# Nanobody design against a Bet v I/Major latex protein domain-containing protein

Target sequence, from Pentapetalae: MGVVSYNYESTSPFAPARLFKAFVLEADKAWPIAAPRAIKSIEVEANPGPGSIVKINFVEGLPFQYMKHHIGGHDENKFSYSYSLTEGGPLGDKLEKINYENKFEVAVGGGSVCKSTD

Starting nanobody, numbered sequentially like the target: QVQLVESGGGLVQAGGSLRLSCAASGFTPSILAWYWYRQAPGKEREWVAAIEVRNGRTRYADSVKGRFTISRDNAKNTVYLQMNSLKPEDTAVYYCNVFVYPHPGNIDFYWGQGTQVTVSA

All structures and binding outcomes here come from computation, not measurement.

## CDR1 at target P63 and P90

If the binder takes on Y35D, its predicted engagement with the target is severely impaired. The CDR1 tyrosine packs against target P63, whereas the aspartate variant has no reliable modelled pose. A short, charged side chain is probably a poor substitute for a ring against this nonpolar surface. The starting design remains the baseline.

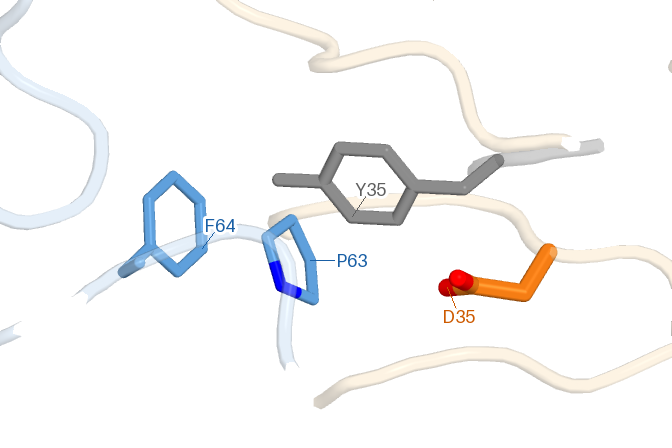
Binder Y35D near target P63 and F64, with the old side chain gray, the new one orange and target residues blue. In every panel, a dashed line is a polar contact in that particular model; the text follows the consensus of the predictions, so the two can differ.

With L32F, the binder is predicted to bind more readily. Both side chains at this CDR1 position touch target P90, but a flat ring may cover the proline better. Binder S30 and H103 also gain contact with target Y8 and S10, respectively, while binder P104 leaves target W31. L32F joins the baseline.

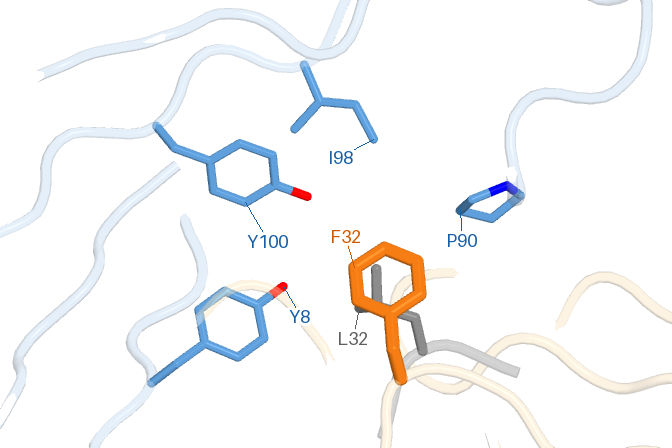
Binder L32F with target Y8, P90, I98 and Y100.

## CDR3 at target M67 and the S10 strand

The variant combining F99W and H103Q, both in CDR3, forms a weaker predicted complex than the baseline. Binder F99 lies against target F58, F64, M67 and P90, and tryptophan keeps only F64 and M67. Glutamine preserves the histidine's packing but trades a hydrogen bond to target S116 for one to the target's Y8 backbone. Either change could be responsible, and neither is kept.

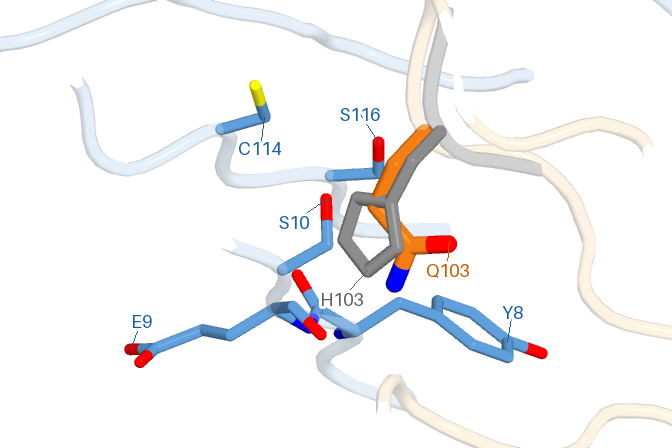
Binder H103Q with target Y8, E9, S10, C114 and S116.

Together, Y101F and I107D make the modelled binding far worse. In the baseline, binder Y101 sits among target M67, H69, Y83, L85 and Y100 and hydrogen-bonds to H69, while binder I107 touches target W31 and M67. No dependable pose emerges for the variant. Removing a bonding hydroxyl and placing a charge among hydrophobic residues are both plausible costs, which this pair cannot separate. Both are dropped.

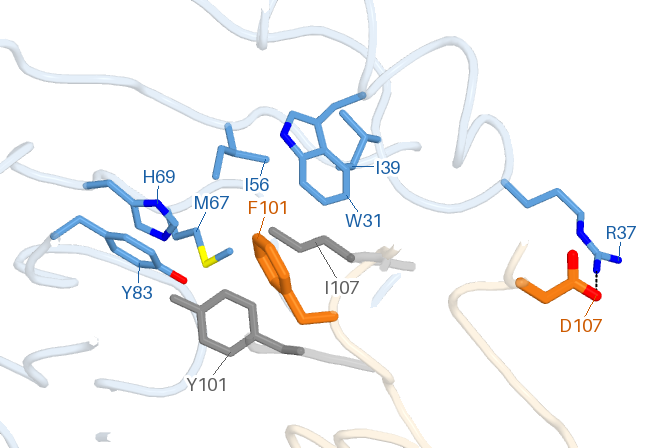
Binder Y101F and I107D with target W31, R37, I39, I56, M67, H69 and Y83.

## The rim and the target's F58–F64 patch

P29Y leaves predicted affinity about as it is. The CDR1 proline has no consistent contact, and tyrosine reaches target S10, but binder F99 loses target F58. The gain and loss may offset each other, and the baseline keeps proline.

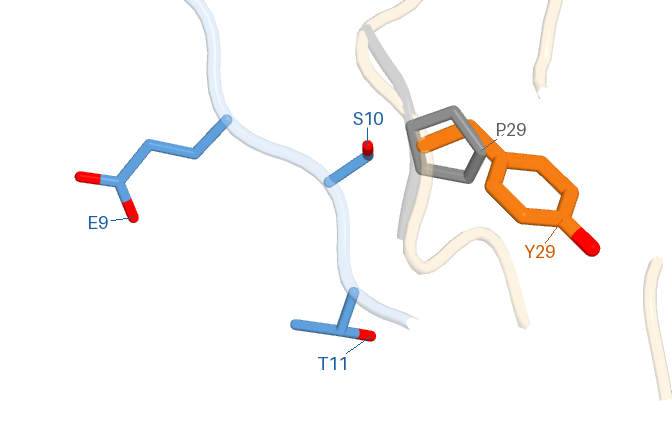
Binder P29Y with target E9, S10 and T11.

Pairing E52G with F109W is expected to hurt binding badly. E52, in CDR2, only grazes target P90, whereas F109, in CDR3, nestles among target A38, F58, L62, P63 and F64. The variant cannot be placed with confidence. Tryptophan may be too large for that site, or glycine may loosen CDR2. Neither is carried forward.

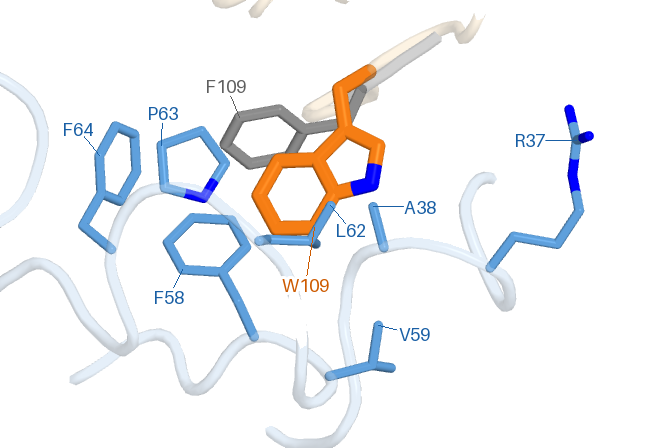
Binder F109W, laid onto the earlier design's pose, with target R37, A38, F58, V59, L62, P63 and F64.

If the binder takes on T28Q, its engagement will likely be preserved. The CDR1 threonine brushes target E9 and S10, and the longer glutamine hydrogen-bonds to target T11. Binder P104 also regains target W31. A bond at the rim may earn little because water can supply the same interaction. The baseline stands.

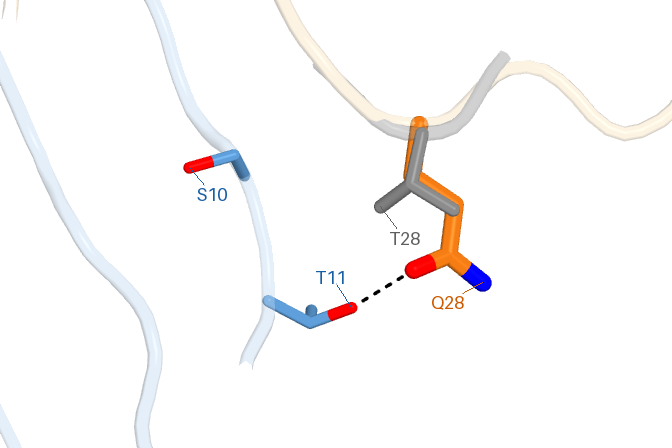
Binder T28Q with target S10 and T11.

With Y110F, the binder is predicted to bind much as before. This CDR3 tyrosine makes only glancing contact with target R37, and phenylalanine has no persistent partner, so the hydroxyl appears dispensable. The change is not adopted.

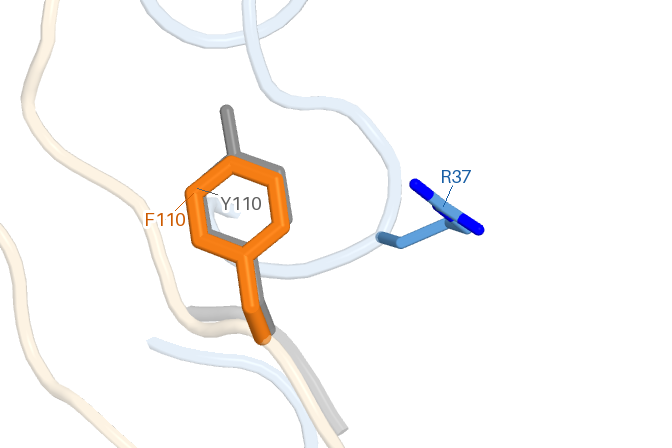
Binder Y110F beside target R37.

## CDR3 along the target's sheet and helices

The N106F variant forms a tighter predicted complex than the baseline. Asparagine hydrogen-bonds to target S10, whereas phenylalanine packs against target S10, T11 and C114. Binder F32 and P102 gain target Y8 and S116, respectively, though binder F99 loses target F58. The extra buried surface seems to outweigh the lost bond. N106F joins L32F in the baseline.

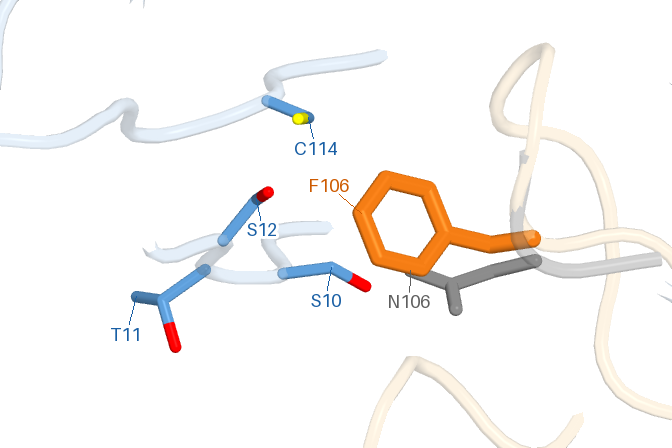
Binder N106F with target S10, T11, S12 and C114.

F99L makes the modelled binding worse. Phenylalanine here touches target F64, M67 and P90, while leucine reaches only F64. Binder Y101 also loses target Y83, and binder R54 loses its backbone bond to target Y6. Both leucine and the earlier tryptophan cover less of this patch, suggesting that shape matters as well as hydrophobicity. F99 stays.

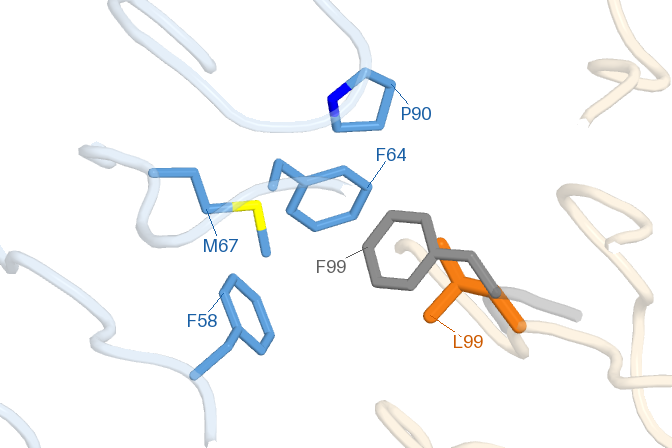
Binder F99L with target F58, F64, M67 and P90.

P102Y sharply weakens predicted affinity. The proline packs against target Y8, Y100 and S116, with a backbone hydrogen bond to target Y83. Tyrosine instead touches target Y8 and S10, its backbone bonds to target S116, and the whole binder shifts. New contacts with target L91 and I98 do not compensate. The compact, rigid proline probably holds the loop in register, and it is retained.

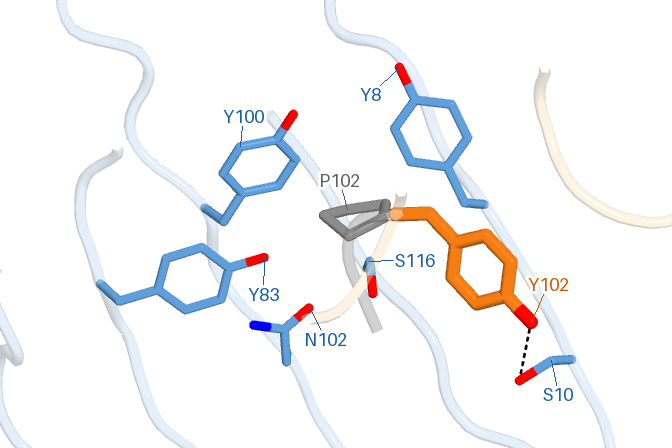
Binder P102Y with target Y8, S10, Y83, Y100, N102 and S116.

Combining G105P and I107P is expected to help binding. Glycine 105 merely skims target F23 and W31, while proline packs against target F23 and F104 and makes a backbone hydrogen bond to W31. Proline 107 keeps the isoleucine's contacts with target W31 and M67 and adds I39 and F58. Binder F106 now meets target F23 and W31, although binder Y101 and P102 lose their contacts with target Y83. The prolines may stiffen the loop in a shape that fits this hydrophobic pocket, but their separate contributions are unknown. Both enter the baseline.

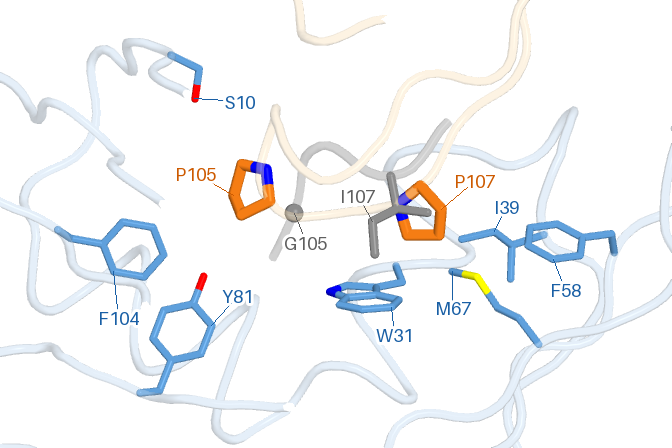
Binder G105P and I107P with target S10, W31, I39, F58, M67, Y81 and F104.

If the binder takes on Y101F alone, its predicted engagement is greatly impaired. Tyrosine hydrogen-bonds to target H69 and packs against it and target M67, L85 and Y100. Phenylalanine retains only M67, and the pose moves. Since only the hydroxyl is removed, its bond probably anchors the ring. This loss could also account for the earlier result with I107D, leaving the aspartate's own effect unresolved. Y101 stays.

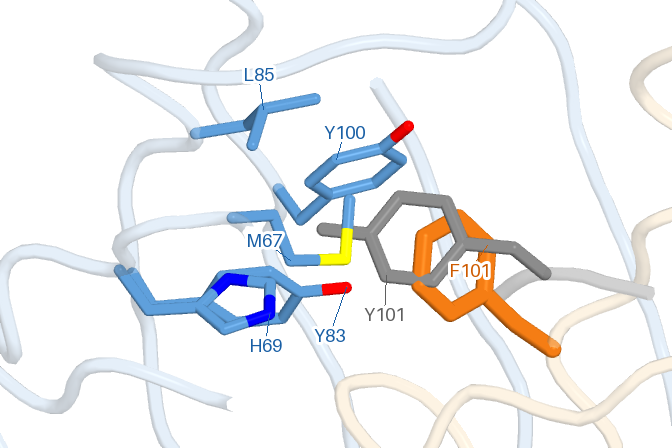
Binder Y101F with target M67, H69, Y83, L85 and Y100.

## CDR2 and the CDR3 tip

With R57N and D108V, the binder is predicted to bind less readily. R57, in CDR2, packs against target K94 despite their like charges, and asparagine removes that repulsion but hardly reaches the lysine. Valine loses the contact that D108, in CDR3, makes with target A35. The backbone bond from binder P105 to target W31 also disappears. Lost contact may outweigh the electrostatic relief, though neither change is isolated. The baseline stands.

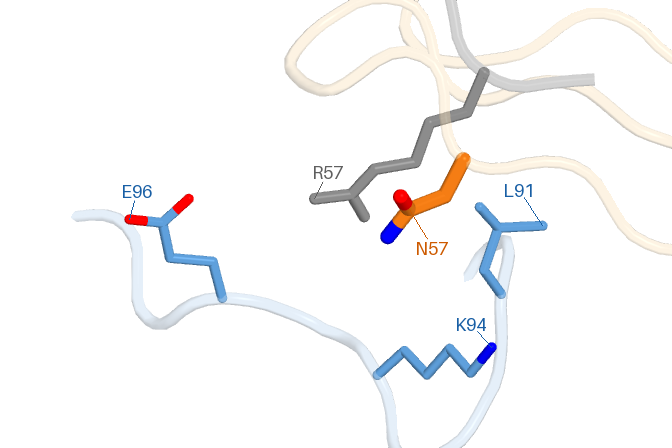
Binder R57N with target L91, K94 and E96.

The P105S variant forms a weaker predicted complex than the baseline. Serine keeps the contact with target F23 and the backbone bond to target W31, but loses target F104. A new backbone bond from binder P104 to target Y81 does not make up the difference. Proline's nonpolar ring, its rigidity or both appear to matter, so it stays.

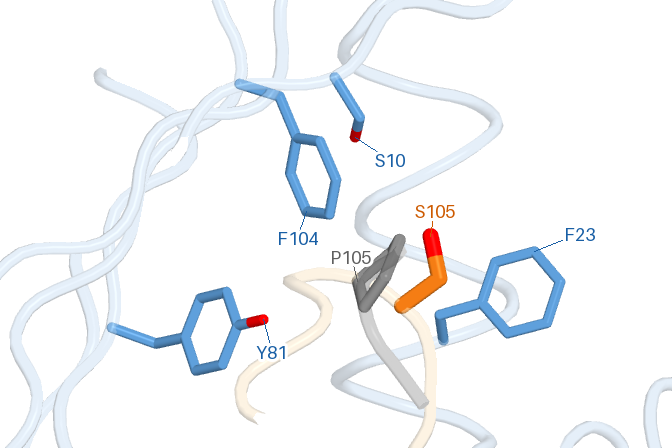
Binder P105S with target S10, F23, Y81 and F104.

R54L makes the modelled binding far worse. This CDR2 arginine forms a salt bridge with target D118, packs against target Y6 and I98, and bonds to Y6 through its backbone. Leucine retains only the Y6 packing, presumably because it lacks both the reach and the charge. R54 stays.

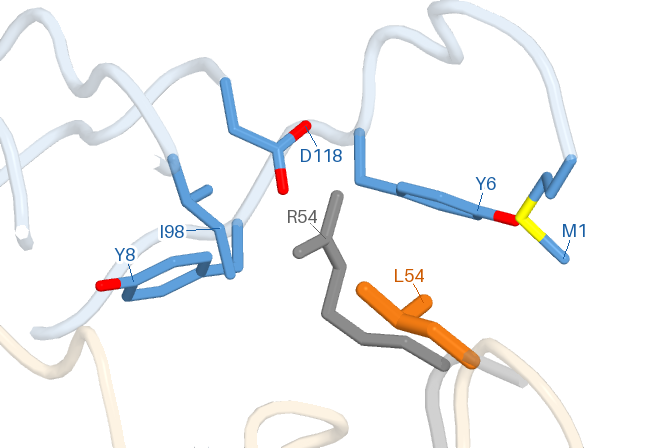
Binder R54L with target M1, Y6, Y8, I98 and D118.

## The complete interface

The best design carries L32F, G105P, N106F and I107P. It has a confidently modelled interface and is predicted to bind far better than the starting nanobody.

Final sequence: QVQLVESGGGLVQAGGSLRLSCAASGFTPSIFAWYWYRQAPGKEREWVAAIEVRNGRTRYADSVKGRFTISRDNAKNTVYLQMNSLKPEDTAVYYCNVFVYPHPPFPDFYWGQGTQVTVSA

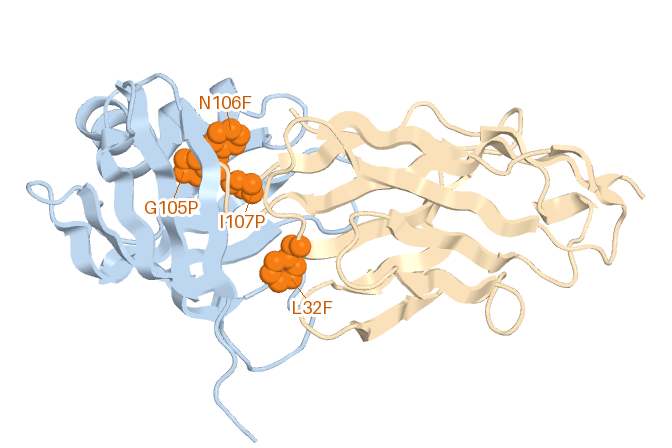
The final complex, with the target pale blue, the binder pale orange and side chains that differ from the start as orange spheres.

## What the target wants

The predictions favor a rigid, largely hydrophobic CDR3. Binder P102 sits against target Y8 and Y100, and P105, F106 and P107 fill the pocket around target F23, W31 and M67. Phenylalanines at binder 99 and 109 cover the patch around target F58 and F64, while CDR1 supplies aromatic rings at 32 and 35 for target P90 and P63.

Two polar anchors have the clearest support: the hydroxyl of binder Y101 at target H69, and the positive charge of binder R54 at target D118. Binder H103 bonds to target S10 and S116, though its contribution is not isolated. The changes tried at binder 28, 29 and 110 make little predicted difference.

The predictions argue against removing either anchor, placing aspartate at binder 35, or using leucine at 99, tyrosine at 102 or serine at 105. Tryptophan at 99 or 109, aspartate at 107 and replacement of R57 or D108 also warrant caution, though each appears only alongside another change.